User: My target is the ferritin-like metal-binding protein YciE: MSQLNLETPEDLLRFQLRTAMTMEEDSLAALGELSEAAQSPDIKKLFRHHADETKEQIENLKKVFQLLEVPESTAASPSTKGISKQAESLIARSAPALRDQVTLSAALGNEHYEMAAYEGLILPVTAMGATEALKLLEANREQEVHTSEELSTRLKELVG
The starting minibinder is: QVDKEILKYWLVQDYADYRIANGTDGEPATPAEVEKFIDLLKKLYGKYLSEEEFDEVRAALLS

Predicted structure:
């Protein structure tokens, strides 16, 4: 069984890019489940709109792999699987009347994790001077920031 | 502007993912393993995090 050895900073960045692909794939799958679980049509629509944005983000990550001359691949990320699994469990334990706030809260937590991951990618890519890859990563991060603001606003409306 | 707290949080999670990918998550992290990872982090993030901030990450990885 080969062991993954991160010997160089480039190896670490490649690993981080691969886990980011898994992160977005997990997010896309989770958004489908959140849309099904949410009760309000406007919240279902919000999740489906963000699912479309997530597909765009996956395409942008593929371009980042290409621009950085890294073979496109994925790497397991138990961190993002754990987030998805906790959300799934909580939704299953929630009465339908609670599902709008439960799904919004779960999505908000996921968005904050993704914003952190993009920060982790953006900093070394900036230092490399890889301007085109940086633009794509920044575009993805900006979509996540905007989505987190929408989720937070809607959650406030529900509970306020 | 760099959000140092969220970056440090994510780097700890990134290490956990790395250990699982390496098959070493079933054992306590050794100081040598952690120091190797911190050295790589300094090469990627040394312009953005201080030595003190790297010390915080190291402590979290060893806890």
């Amino acid at each position: 069984m080969s062991q993954l050895n991160l010997e160089t900073p480039e190896d670490l960045l490649r690993f981080q890019l691969r886990t980011a692909m898994t992160m977005e794939e997990d997010s896309l799958a989770a958004l489908g489940e959140l849309s099904e679980a949410a009760q309000s049509p406007d919240i279902k629509k919000l999740f489906r709109h963000h699912a479309d944005e997530t597909k765009e983000q996956i395409e942008n990550l593929k371009k980042v792999f290409q621009l950085l001359e890294v073979p496109e691949s994925t790497a397991a990320s138990p961190s993002t699987k754990g987030i998805s699994k906790q959300a799934e469990s909580l939704i299953a334990r929630s009465a339908p009347a609670l599902r709008d706030q439960v799904t919004l809260s779960a999505a908000l937590g996921n968005e904050h994790y993704e914003m952190a991951a993009y920060e982790g990618l953006i900093l070394p890519v900036t230092a490399m001077g890889a301007t085109e890859a940086l633009k794509l990563l920044e575009a993805n991060r900006e979509q996540e920031v905007h989505t987190s603001e929408e989720l937070s606003t809607r959650l406030k409306e529900l509970v306020g | 502007q760099v959000d140092k707290e969220i970056l440090k949080y994510w780097l700890v999670q990134d290490y956990a993912d790395y250990r699982i990918a390496n098959g070493t998550d079933g054992e306590p992290a050794t100081p040598a393993e952690v120091e190797k990872f911190i050295d790589l982090l300094k090469k990627l993030y040394g312009k953005y995090l201080s030595e003190e901030e790297f010390d915080e990450v190291r402590a979290a990885l060893l806890s």
How does it sit?

Model: On the binder's first helix, W10 lies against target Q16, Y113, A116, A117 and G120, while D17 hydrogen-bonds to target S77 and S79. On the second, F37, L40 and L44 cover a nonpolar patch around target P9 and L12, and Y45 reaches target Q16 and G120. Structures and effects alike come from comparing computed predictions, not from measurements.

User: What does W10->S + L40->V + L44->N do?

Model: Predicted affinity falls sharply. Three nonpolar interface residues become smaller or polar, and the candidate has no reliable placement. Lost packing is the likely cause.

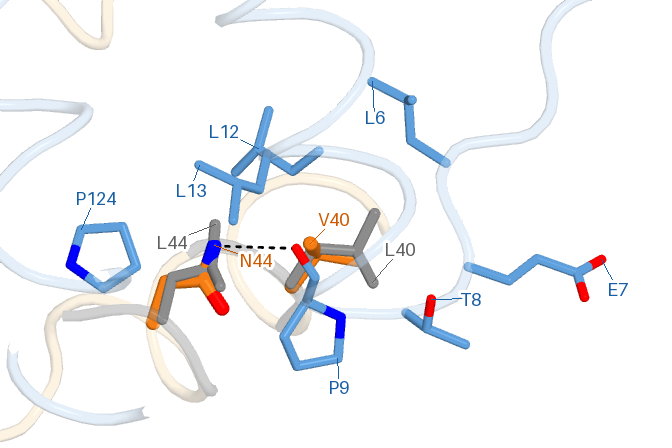
L40->V + L44->N, old side chains gray and new orange, with target residues including P9, L12 and P124 in blue. Each close-up shows one of several predicted models, with close polar atoms joined by dashes; the text follows the consensus of the predictions, so the two can differ.

User: And V2->G + W10->T + F37->V?

Model: A large predicted loss, with no dependable binding mode. The W10 ring goes, along with side chains that met target L123 and L12, so the blame cannot be divided.

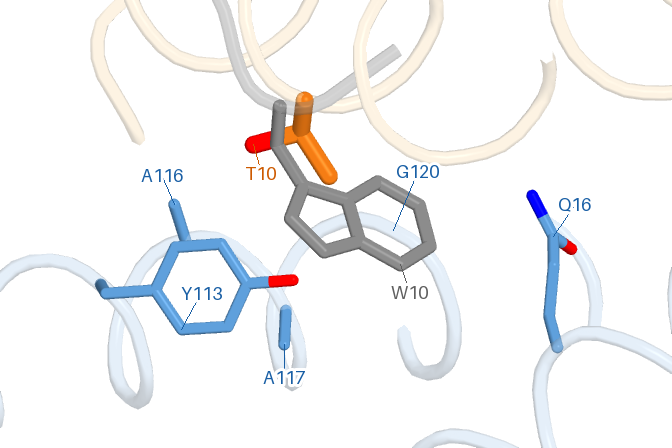
W10->T beside target Q16, Y113 and A116.

User: What about L41->K alone?

Model: It is predicted to be very harmful. L41, on the second helix, only grazes target L12, yet lysine leaves the docking uncertain. A charge here may disturb the binder's own packing.

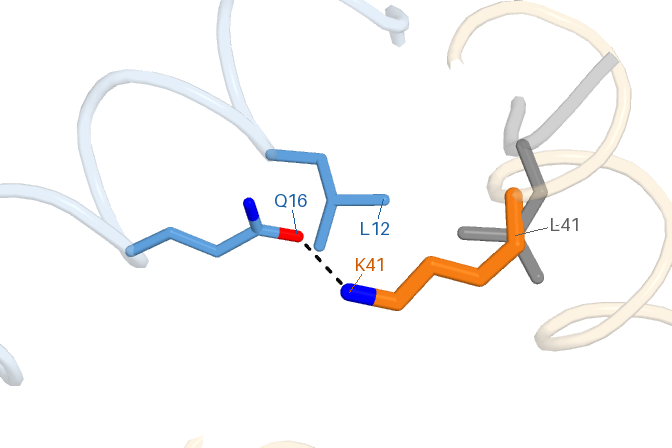
L41->K near target L12 and Q16.

User: D14->R + L40->M + L41->V?

Model: This candidate comes out far behind in the prediction, without a trustworthy pose. D14 hydrogen-bonded to target Q16, where arginine may be too long, though either second-helix substitution could also matter.

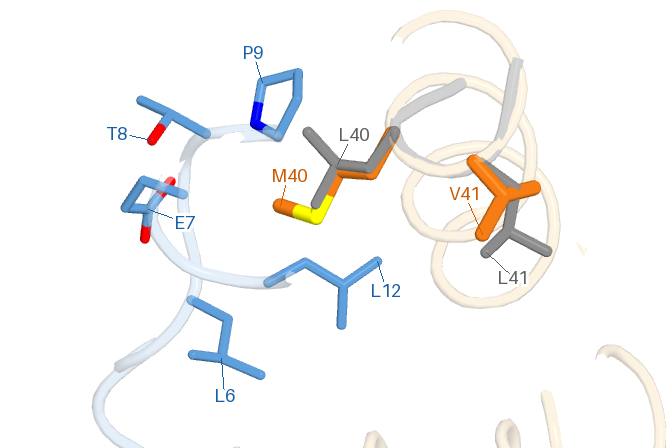
L40->M + L41->V near target L6, P9 and L12.

User: How does Q1->H + D17->Y + L40->K fare?

Model: Predicted affinity is much lower, and no clear complex emerges. Tyrosine probably cannot reproduce D17's bonds to the target serines, and lysine brings charge to where L40 met target L6 and P9.

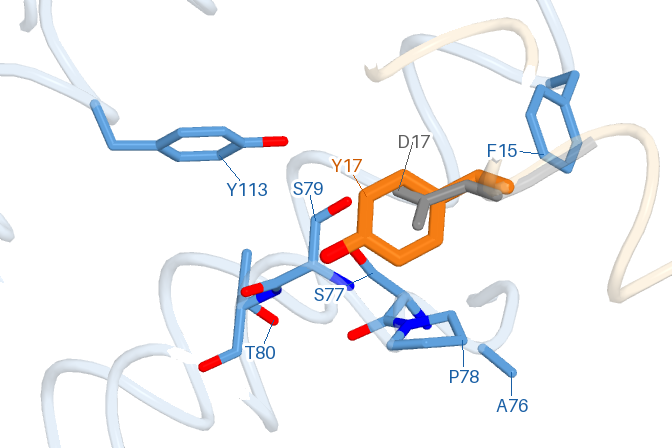
D17->Y, overlaid on the earlier design's pose, near target S77, P78 and S79.

User: And Y45->H?

Model: Predicted affinity drops steeply. Histidine still touches target G120 and P124, but loses target L123 and the hydrogen bonds to target Q16 and the G120 backbone. The shorter ring seems unable to span this site, and new first-helix contacts do not compensate.

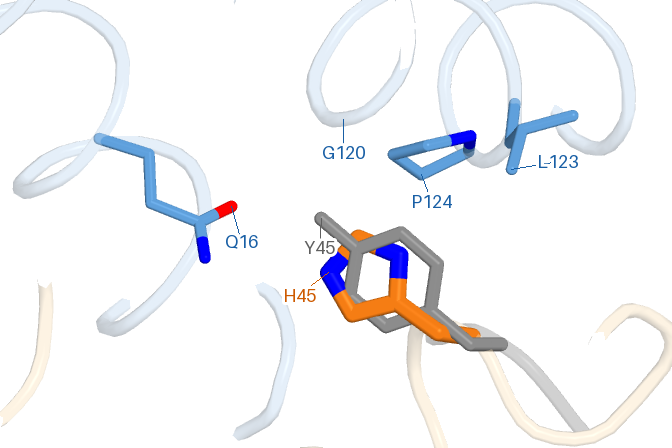
Y45->H among target Q16, G120, L123 and P124.

User: What happens with L44->I?

Model: A predicted loss. Isoleucine keeps target P9, L12 and P124 but gives up L13, and binder Y48 loses its hydrogen bond to the target L123 backbone. Branching nearer the backbone may fit less well.

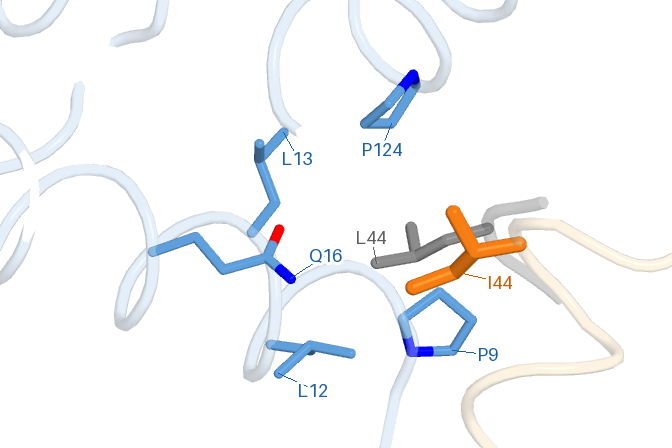
L44->I with target P9, L12, L13 and P124.

User: N22->Q + L40->I + L44->T?

Model: Predicted affinity is lower. Q22 gains target L4 and I40 shifts from target T8 and P9 to E7 and L12, while T44 retains only target P124. Thinner coverage of the nonpolar patch may be responsible.

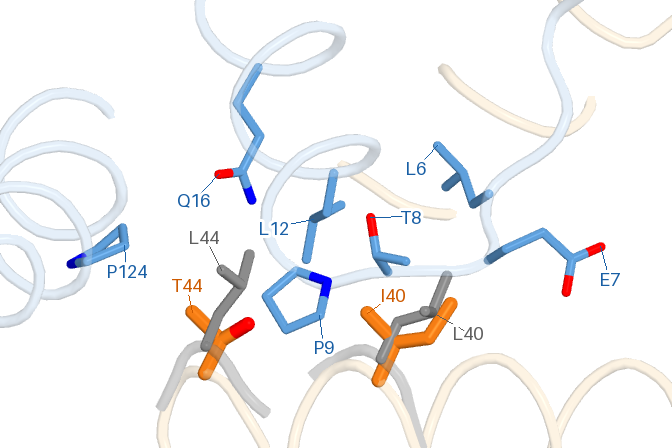
L40->I + L44->T near target L6, P9, L12 and P124.

User: How about Q13->F?

Model: It is predicted to be harmless but no better, so the parent sequence stays. On the first helix, phenylalanine keeps target Y113 and adds S79, while binder D17 loses its contact with target P78, perhaps an even trade.

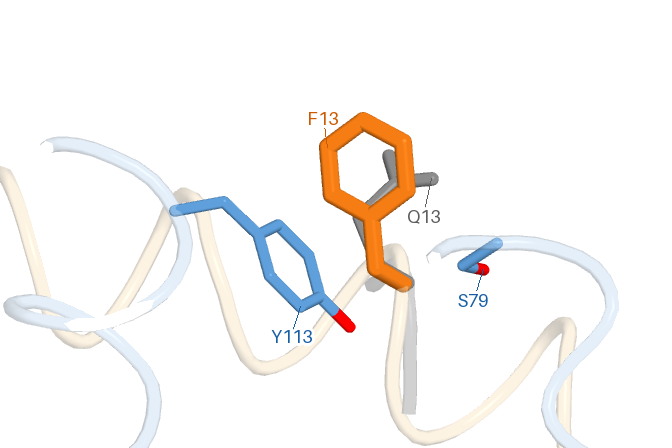
Q13->F beside target S79 and Y113.

User: L7->M + A21->S + Y45->F?

Model: This is predicted to be strongly harmful. Without the hydroxyl, F45 loses the hydrogen bonds to target Q16 and G120. Polar S21 only brushes target L4 and F15, where alanine sat snugly.

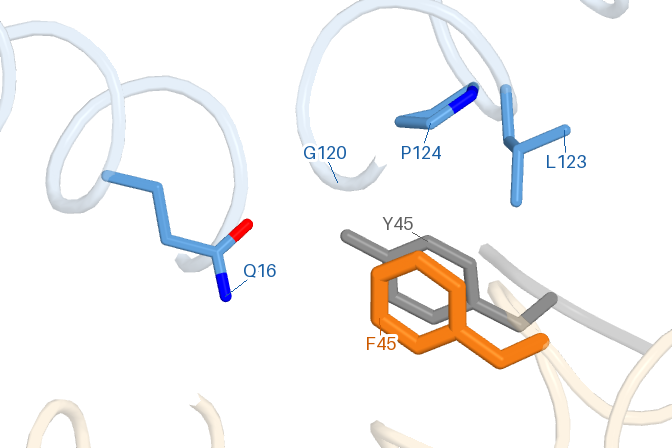
Y45->F with target Q16, G120, L123 and P124.

User: And I6->M + A21->L + Y45->F?

Model: Predicted affinity is about unchanged, and the parent sequence is kept. F45 again lacks those hydrogen bonds, but M6 adds target H112 and L21 adds target A75 and A76. Extra packing may offset the missing hydroxyl, which is evidently not indispensable.

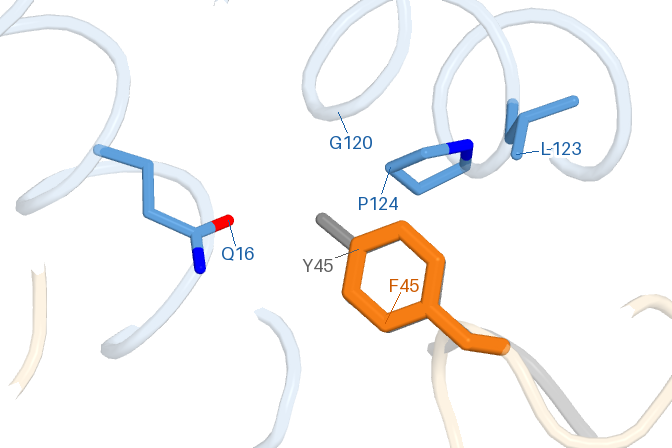
Y45->F facing target Q16, G120, L123 and P124.

User: What does L44->D do?

Model: Predicted affinity falls a long way, and the binder finds no convincing position. Aspartate probably pays heavily to bury its charge among target P9, L12, L13 and P124, where leucine fitted.

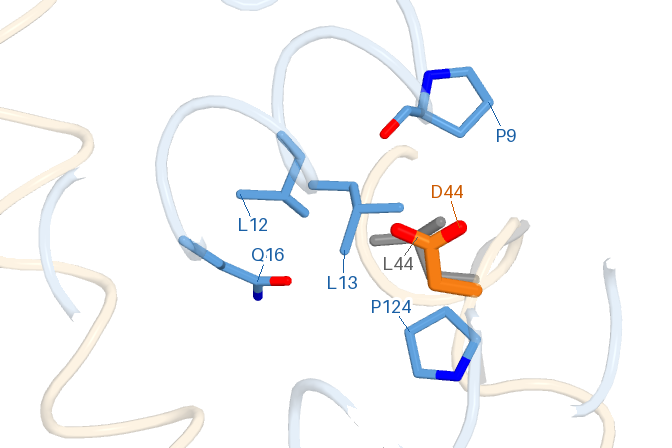
L44->D, overlaid on the earlier design's pose, near target P9, L12 and L13.

User: L7->M + Y18->V + F37->D?

Model: A large predicted loss, with the placement unresolved. The rings of Y18 and F37 rested on target L6 and L12 respectively, and a small or charged replacement plausibly suits those leucines poorly.

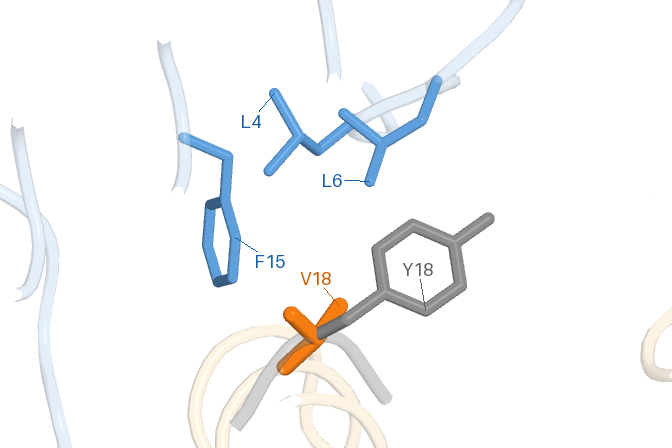
Y18->V, overlaid on the earlier design's pose, near target L4, L6 and F15.

User: What about L7->H + D17->W + F37->Y?

Model: It lands far behind in the prediction, lacking a reliable pose. Tryptophan may crowd the serine site that held D17, although the other substitutions also bring polar groups near target leucines.

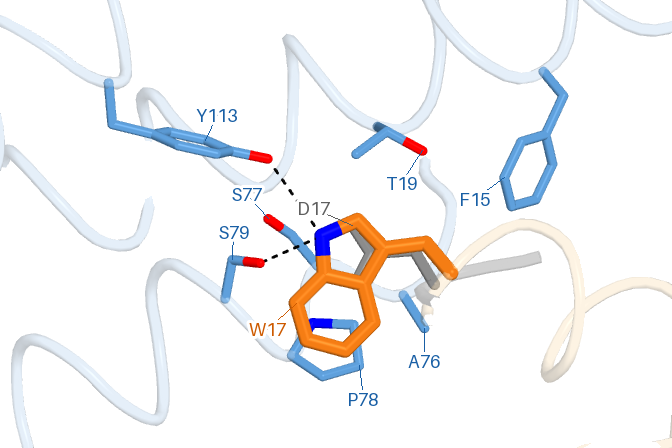
D17->W near target F15, S77, P78 and S79.

User: And K43->H?

Model: Predicted affinity rises, and this candidate becomes the parent sequence. Histidine rests on target P9 as lysine did, while binder Y9 gains target Y113 and binder L40 gains target L12. A ring may sit better against proline, but the local contacts alone do not explain the gain.

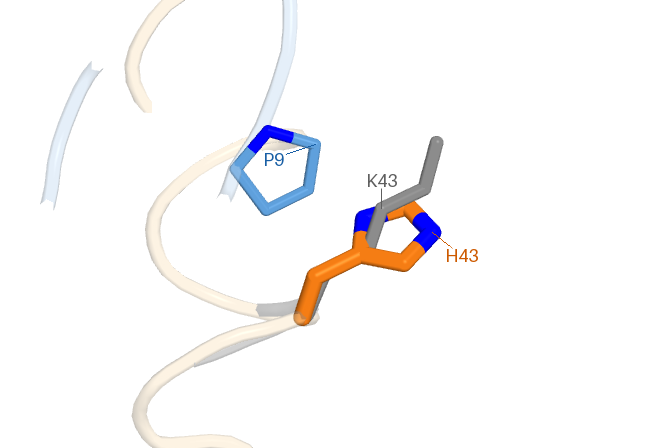
K43->H beside target P9.

User: How does N22->H + L41->I + Y48->I fare?

Model: Predicted affinity is far lower than for the new parent sequence. The hydrogen bond from binder position 22 moves from the backbone of target L6 to that of L4, and I41 still only skims target L12. In the loop, I48 touches target L123 but cannot bond to its backbone as tyrosine did, which may contribute.

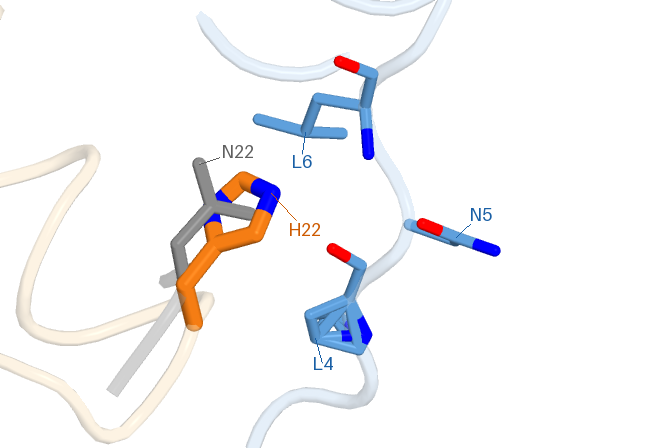
N22->H near target L4, N5 and L6.

User: D3->P + D17->Q + I20->L?

Model: The combination is predicted to be very harmful. Q17 keeps a hydrogen bond to target S77 but loses those to S79, suggesting that the shorter, charged aspartate fits this loop better. P3 gives up a faint contact with target E119, while L20 stays on target P78.

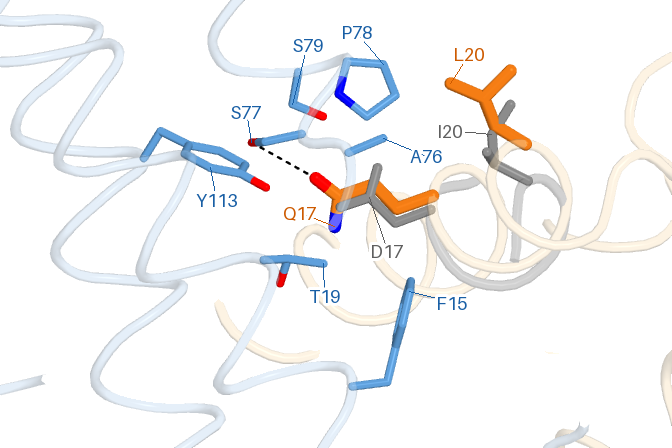
D17->Q + I20->L near target F15, S77, P78 and S79.

User: And I6->A + D14->N + I20->E?

Model: A predicted gain, making this the parent sequence. A6 still meets target A116, N14 still hydrogen-bonds to target Q16, and E20 still lies on target P78. The unchanged partners leave the gain unexplained, and no single substitution can take the credit.

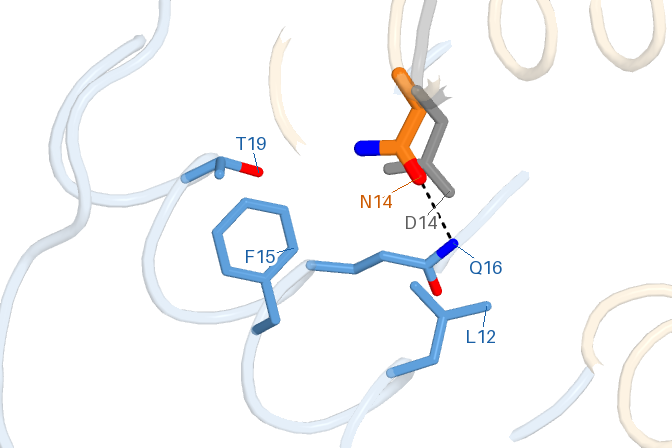
D14->N near target L12, F15, Q16 and T19.

User: Which design is best overall?

Model: The one carrying I6->A + D14->N + I20->E + K43->H: QVDKEALKYWLVQNYADYREANGTDGEPATPAEVEKFIDLLKHLYGKYLSEEEFDEVRAALLS
Its predicted affinity is far higher than the starting design's, and its interface is modelled with confidence.

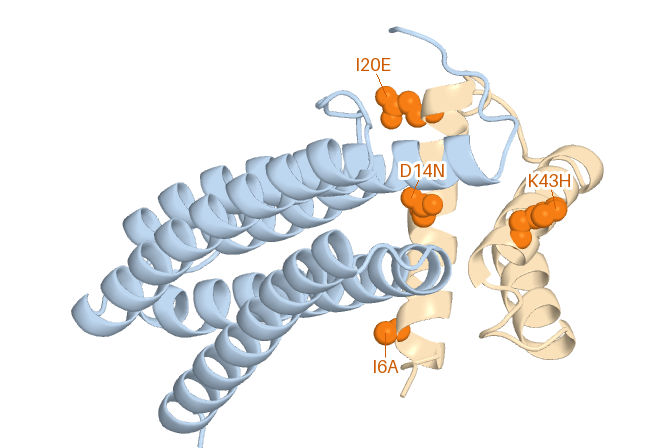
The final complex, target pale blue and binder pale orange, with side chains that differ from the start as orange spheres.

User: So what does this target want from a binder?

Model: The predictions favor nonpolar cover around target P9, L12 and L13. Leucine is preferred at binder position 44, even over isoleucine, with F37 and L40 alongside and histidine at 43. They also favor tyrosine at binder position 45, bridging target Q16 and G120, though phenylalanine is tolerated in one combination.

The best design also keeps a large aromatic at 10 against target Y113 and A116, aspartate at 17 for target S77 and S79, and tyrosine at 48 for the target L123 backbone. Those positions change only in combinations, so their individual importance is inferred. Binder positions 6, 13 and 20 accept varied side chains, and 14 suits a short hydrogen-bonding partner for target Q16.

The predictions disfavor lysine at binder position 41, aspartate at 44 and histidine at 45. Less directly, they argue against shrinking W10 or putting bulk at 17.